A methionine on a short helix offers its flexible, oily side chain at the binding site of our target, the phosphocarrier protein HPr. Around it lie an isoleucine, a second methionine, a loop bearing a serine, and a neighboring helix that mixes small and polar residues.

Target sequence: MYEKTVVVKNKTGLHARPAAMFVQTANKFKSEIFIEKEGKKVNAKSIMGVMSLAVSQGTTITISAQGEDEKDAVEALVELVESKFGEE

Starting minibinder, 93 residues: HNLSEESRKYLDQLKELAKYFQEHPEEIPFEILEQLAREIAQLIAKEVGRPVKLSVWANGNWATVYVDKDGNYELETGEDENLEEAGYKLEIQ

In silico complex, binder last:
């Protein structure tokens, strides 16, 4: 298992488009991937699951993965969050 | 049928994502809208205890998900250039 914590800084958080991009990126990996906010942990490959967290700007999240590509998965998702999903 | 506030919120997000796809079809695949529609339909079918049909469309692409009361689903997809504005339609059987 591999995990990292990151702060969401894009203006819209994990709303519609950022959530879709997050799930699309997660789907590229074979590992099981989870995203967690304040004790609520959901499957990062579920678009409705990710949206259910209601992650807003300034929220700290934990991204975790378990599988053969677990490190690559977490690093890719952290980079996506840190790039603010291509938003300003 | 009276849908929960949670279900209505997810339908609003489906419409918003469909509108985004309409404007930027190259940034996300239509399949993500199919997945969201399926998950919403499954939630609503469980909530109301009845079969659900949920359609979503954008940029000439459409998908319809049929969900039974147990959560099993069937998916149909296609193209229709006459679907000019992104949207969705929910039918509870």
């Amino acid at each position: 298992m591999y995990e990292k914590t990151v702060v969401v800084k894009n203006k819209t958080g994990l709303h519609a488009r950022p959530a879709a991009m997050f799930v699309q990126t997660a789907n590229k990996f074979k590992s099981e991937i989870f995203i967690e906010k304040e004790g609520k942990k959901v499957n990062a490959k579920s678009i409705m699951g990710v949206m259910s967290l209601a992650v807003s700007q300034g929220t700290t999240i934990t991204i975790s993965a378990q599988g053969e590509d677990e490190k690559d998965a977490v690093e890719a998702l952290v980079e996506l969050v840190e790039s603010k999903f291509g938003e300003e | 049928h009276n849908l929960s506030e949670e279900s209505r919120k997810y339908l609003d997000q489906l419409k918003e994502l469909a509108k985004y796809f309409q404007e930027h079809p190259e940034e996300i695949p239509f399949e993500i809208l199919e997945q969201l529609a399926r998950e919403i339909a499954q939630l609503i079918a469980k909530e109301v205890g009845r079969p659900v049909k949920l359609s979503v469309w954008a940029n000439g692409n459409w998908a319809t998900v049929y969900v039974d009361k147990d959560g099993n689903y069937e998916l149909e997809t296609g193209e229709d250039e006459n679907l000019e504005e992104a949207g969705y339609k929910l039918e509870i059987q």

Nothing here is measured in a lab: every structure is predicted, and every effect is judged by computation.

The binder starts with Y10, Q13, L17 and Y20 of helix 1 facing the target, followed by loop residues E27, I28 and P29. Helix 2 adds I32, Q35, L36, E39 and L43. Each variant is made from the running best, and residues belong to the binder unless marked as target or HPr.

Problem: L43, on helix 2, rests against target M48. What does L43→T do?

Solution: It is computed to be favorable and becomes the running best. Threonine only grazes target M48, while E39 gains a hydrogen bond to the backbone of target I47. L17 and L36 each lose a contact. Perhaps the smaller side chain lets E39 settle into place.

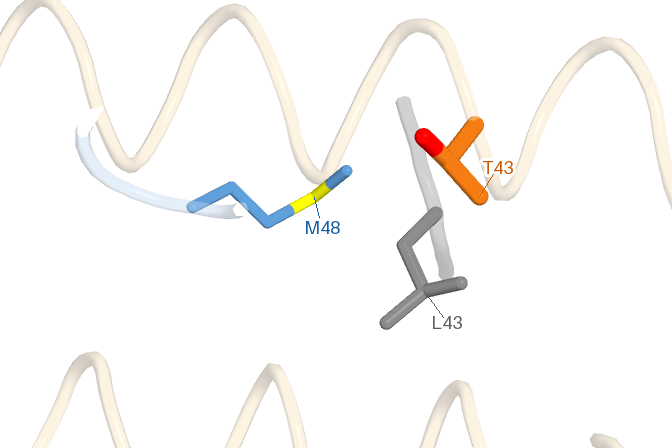
L43→T beside target M48, with the old side chain gray, the new one orange and target residues blue. These views use one predicted model apiece and draw its polar contacts as dashes; a bond that most other predictions lack is treated as absent in the text.

Problem: How does I28→F fare in the loop?

Solution: It is computed to be unfavorable, so I28 stays. Isoleucine touches target R17 and A20, whereas phenylalanine touches target A20 and Q24. E39 loses its new bond, suggesting that the bulky ring shifts the binder.

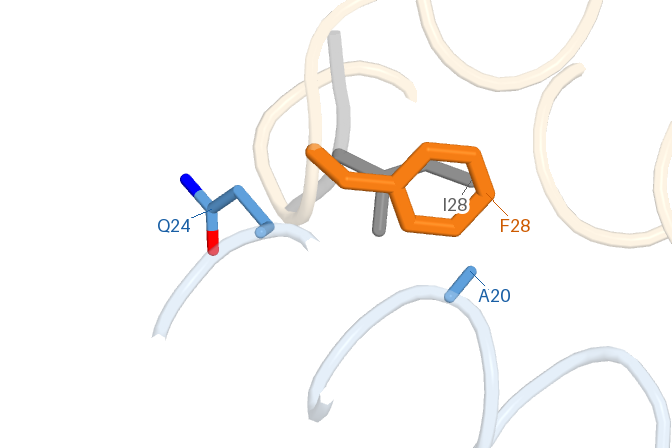
I28→F near target A20 and Q24, with the old binder overlaid on the new pose.

Problem: What if Q35→R puts a positive charge on helix 2?

Solution: The computed effect is neutral, and Q35 remains. Arginine, also long and able to donate hydrogen bonds, reproduces glutamine's bond to the backbone of target K45 and its packing against target I47.

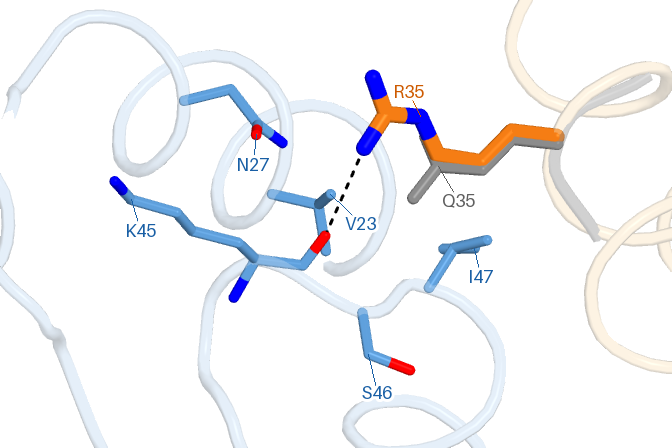
Q35→R among target N27, K45 and I47.

Problem: What follows when E39→L removes a charge from helix 2?

Solution: The mutation is computed to be strongly unfavorable and is dropped. Glutamate hydrogen-bonds to target S46 and to the backbone of target I47 and M48. Leucine's side chain can make none of these bonds, which may be why the variant cannot be placed reliably.

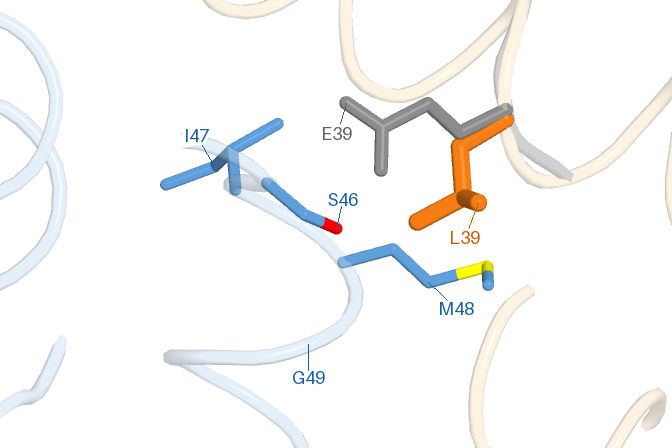
E39→L overlaid on the earlier pose, near target S46, I47 and M48.

Problem: And L36→V, one turn earlier?

Solution: This is computed to be strongly unfavorable, so L36 is kept. Leucine lies against target I47 and M48; with valine, the binding arrangement becomes uncertain. Valine is shorter and less suited to helices, and either property could matter.

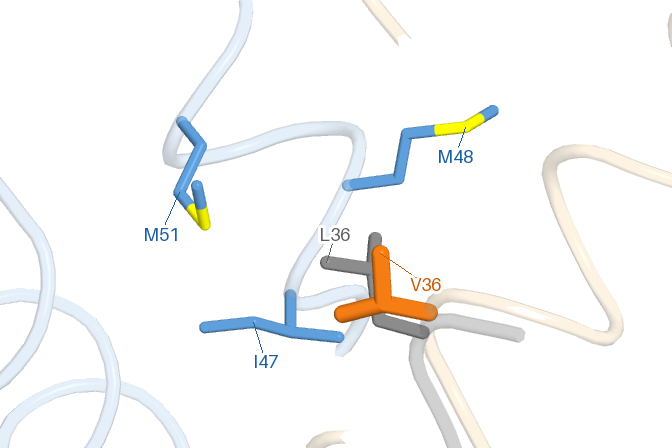
L36→V beside target I47, M48 and M51.

Problem: What does P29→S do to the loop?

Solution: It comes out neutral and is not adopted. Proline's packing against target Q24 gives way to a backbone hydrogen bond. Packing shifts elsewhere, and E39 loses its bond to target I47, so gains and losses may cancel.

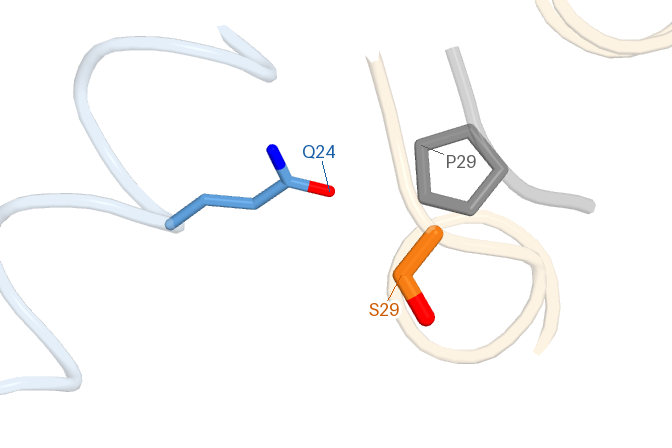
P29→S beside target Q24.

Problem: How about a longer side chain there, P29→M?

Solution: The prediction is neutral, leaving the running best unchanged. Methionine also bonds to target Q24 through its backbone, while I28 loses touch with target A20.

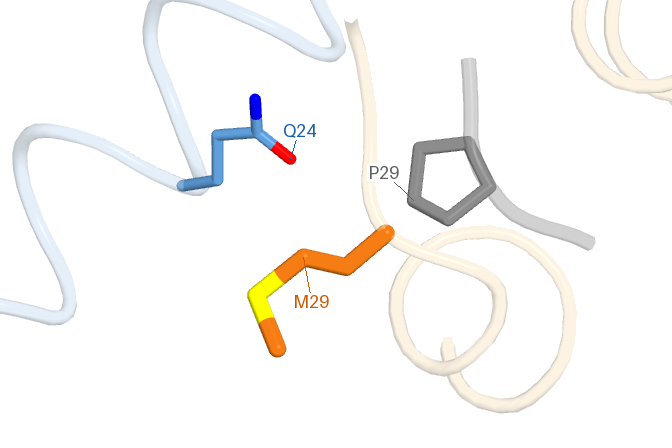
P29→M beside target Q24.

Problem: What comes of trimming a helix 2 side chain with I40→V?

Solution: The computed effect is negligible, and I40 stays. Both residues contact target M48. A new hydrogen bond between E16 and target H15 brings no evident benefit.

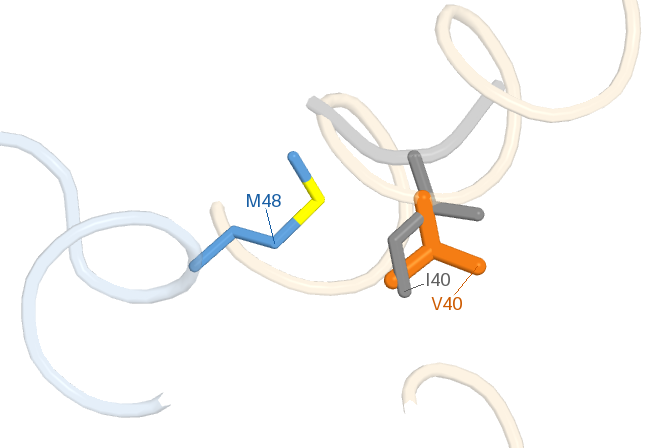
I40→V next to target M48.

Problem: On helix 1, what happens with Q13→V?

Solution: The variant is computed to be favorable and becomes the running best. Valine gives up glutamine's hydrogen bond to the backbone of target M51 but touches both that methionine and target A16. Y10 gains target M51, and L17 gains target R17 and A20. A compact nonpolar residue seems to seat helix 1 better, even though E27 loses its salt bridge to target R17 and I28 and L36 each shed a contact.

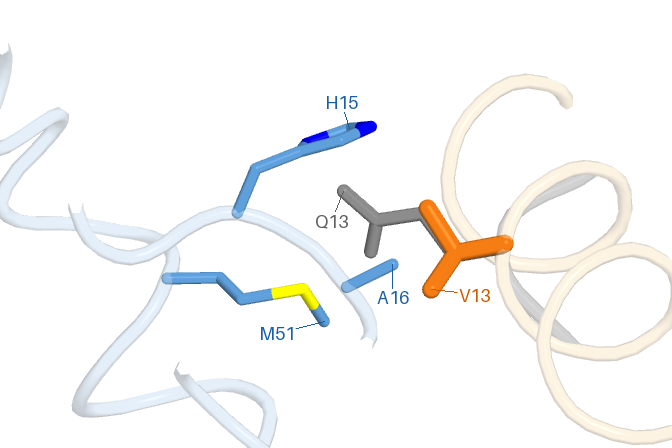
Q13→V near target H15, A16 and M51, with the old binder overlaid on the new pose.

Problem: E39→D keeps the charge on a shorter side chain. What results?

Solution: It is computed to be strongly unfavorable, and E39 stays. Aspartate still touches target M48 but loses the hydrogen bonds to target S46, I47 and M48. Charge without reach appears insufficient.

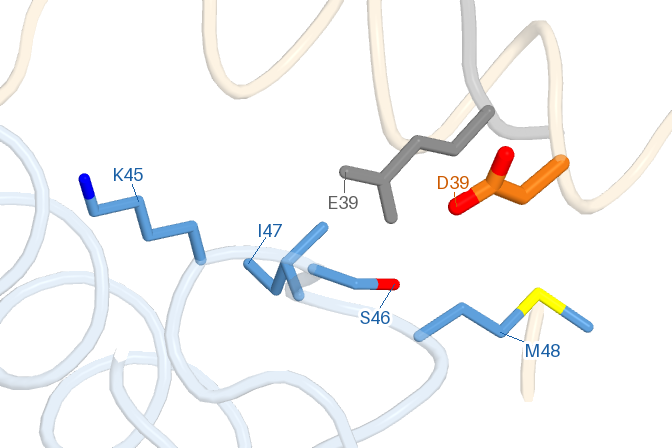
E39→D beside target S46, I47 and M48.

Problem: With V13 in place, how does P29→S fare?

Solution: Now it is computed to be favorable and joins the running best. Where proline only leans on target Q24, serine bonds to it through both backbone and side chain. The E27 backbone also bonds to that glutamine, and I32 gains target V23. The contacts do not settle what drives the gain, but a mutation's effect can evidently depend on its background.

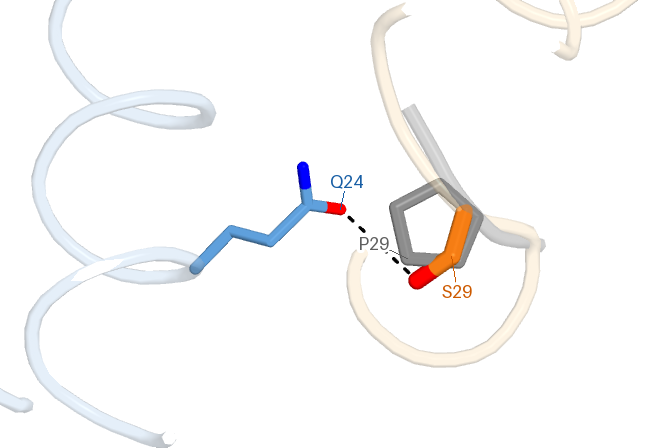
P29→S next to target Q24.

Problem: What does the branched side chain of E39→I do?

Solution: It is computed to be strongly unfavorable and is discarded. No dependable complex emerges, plausibly because isoleucine, like leucine, cannot replace glutamate's hydrogen bonds around target S46.

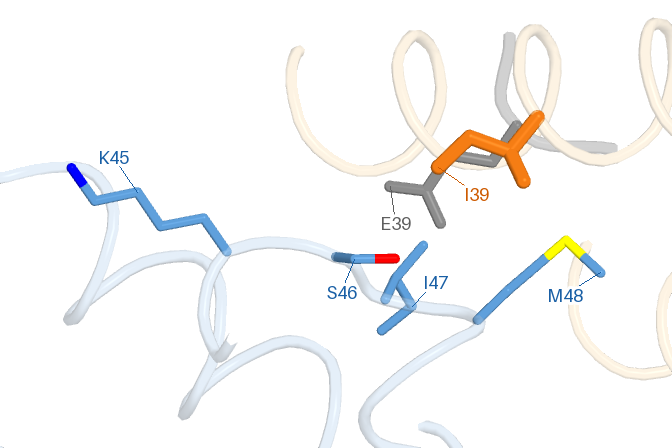
E39→I near target S46, I47 and M48.

Problem: What if V13→L adds a carbon on helix 1?

Solution: The change is computed to be strongly unfavorable, so V13 remains. Leucine keeps target M51 but loses target A16, and L17 parts from target R17. Shape seems to matter here as well as hydrophobicity.

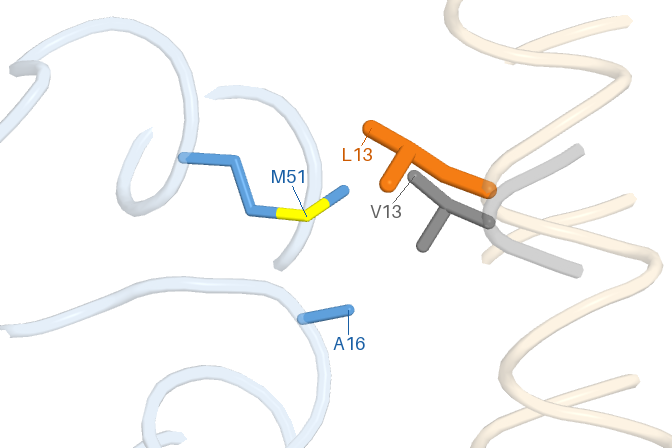
V13→L beside target A16 and M51.

Problem: Y10→F removes a hydroxyl from helix 1. What is the effect?

Solution: It is computed to be neutral, and Y10 is retained. Either ring lies against target M48 and M51, so the hydroxyl appears dispensable.

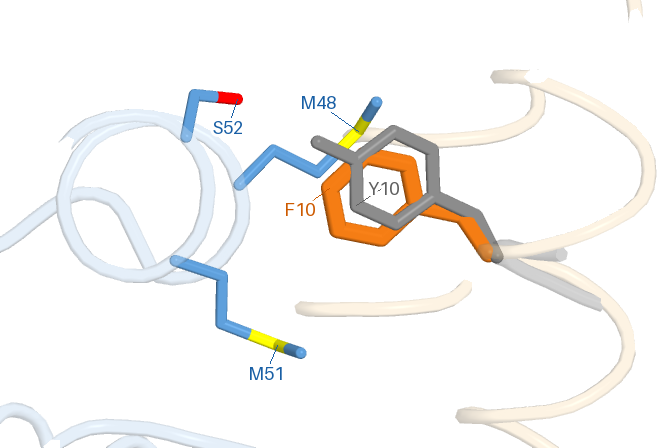
Y10→F near target M48, M51 and S52.

Problem: Back on helix 2, how does Q35→N compare?

Solution: It is computed to be unfavorable, so Q35 stays. Glutamine bonds to target N27 and the backbone of target K45 while touching target I47; asparagine merely brushes target N27. Since arginine was tolerated, length is the likely issue.

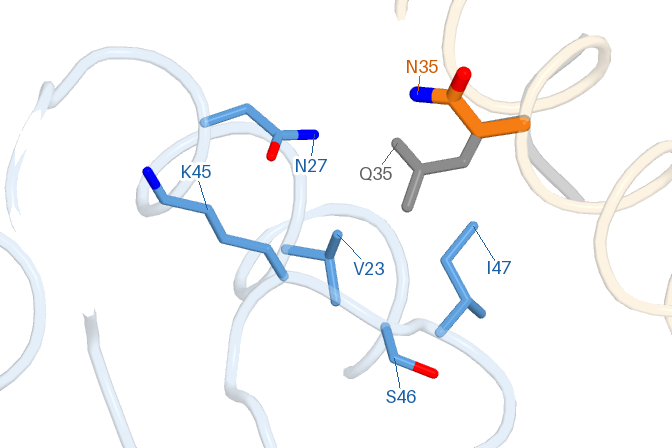
Q35→N among target N27, K45 and I47.

Problem: What does S29→L change in the loop?

Solution: The prediction hardly moves, and S29 is kept. Leucine loses the side-chain bond to target Q24 but retains the backbone bond, and I28 now touches that glutamine. Serine's hydroxyl therefore seems replaceable.

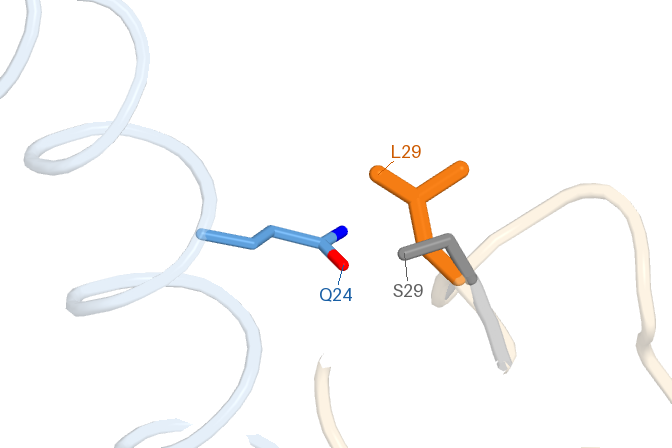
S29→L beside target Q24.

Problem: What happens when E27→N takes a charge out of the loop?

Solution: The variant is computed to be neutral and is set aside. Both residues bond to target Q24 through the binder's backbone, which needs no particular side chain.

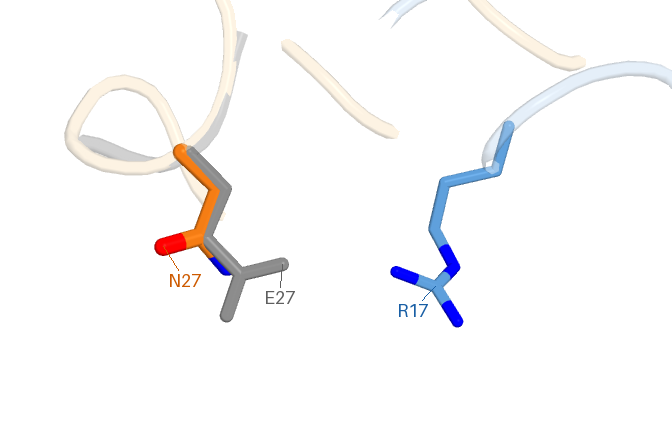
E27→N near target R17.

Problem: And the same substitution on helix 1, E16→N?

Solution: This too is neutral, so E16 remains. Glutamate only skims target A16 and asparagine makes no consistent contact, as suits a peripheral position.

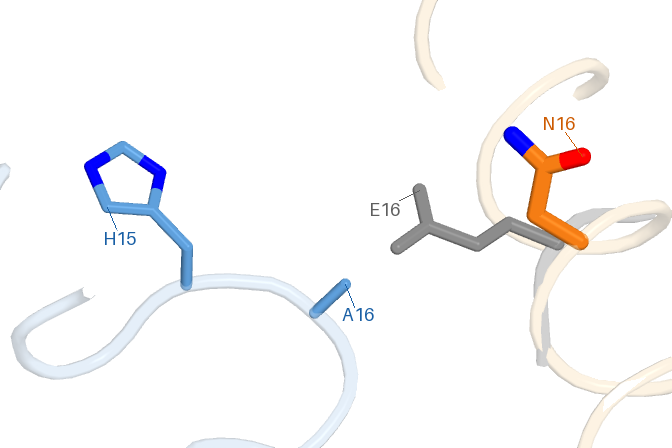
E16→N near target H15 and A16.

Problem: What does reversing the charge with E39→R do?

Solution: It is computed to be strongly unfavorable and is not kept. Arginine touches target M48 but makes none of glutamate's hydrogen bonds, and neighboring contacts rearrange. A hydrogen-bond donor is probably mismatched with the backbone NH groups at the start of this HPr helix.

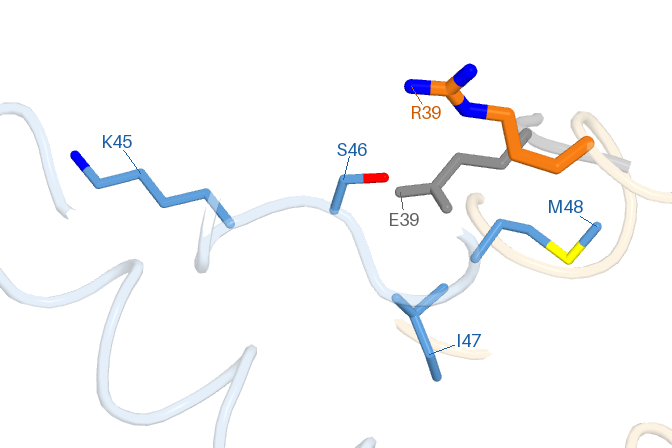
E39→R beside target S46, I47 and M48.

The overall best design carries L43→T + Q13→V + P29→S. Together these mutations are computed to be strongly favorable relative to the start, and the interface is predicted with confidence.

Final sequence: HNLSEESRKYLDVLKELAKYFQEHPEEISFEILEQLAREIAQTIAKEVGRPVKLSVWANGNWATVYVDKDGNYELETGEDENLEEAGYKLEIQ

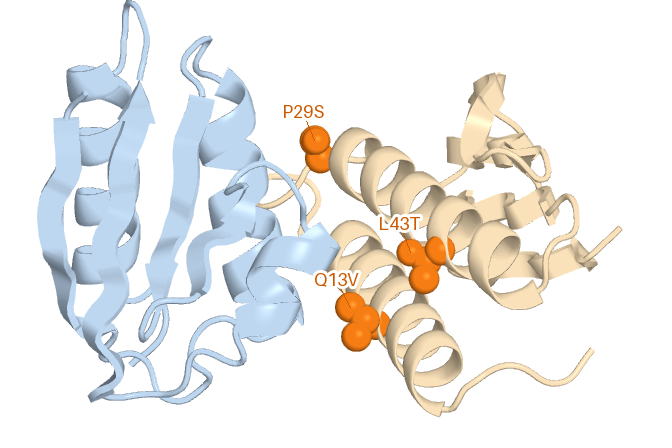
The final complex, with the target pale blue, the binder pale orange and the side chains of L43→T + Q13→V + P29→S as orange spheres.

What, then, does HPr want from a binder? Above all, the predictions favor glutamate at position 39, reaching target S46 and the backbone of target I47 and M48. Beside it they favor leucine at 36 against target I47, a long polar side chain at 35, and threonine over leucine at 43. On helix 1 they favor compact valine at 13 between target A16 and M51, and accept tyrosine or phenylalanine at 10 over the target's methionines. In the loop, with V13 present, they favor replacing proline at 29 with a residue whose backbone bonds to target Q24.

Positions 16, 27 and 40 tolerate the substitutions tried. The predictions argue against replacing E39, even with aspartate, shortening the side chain at 35 or 36, enlarging V13 to leucine, and putting phenylalanine at 28.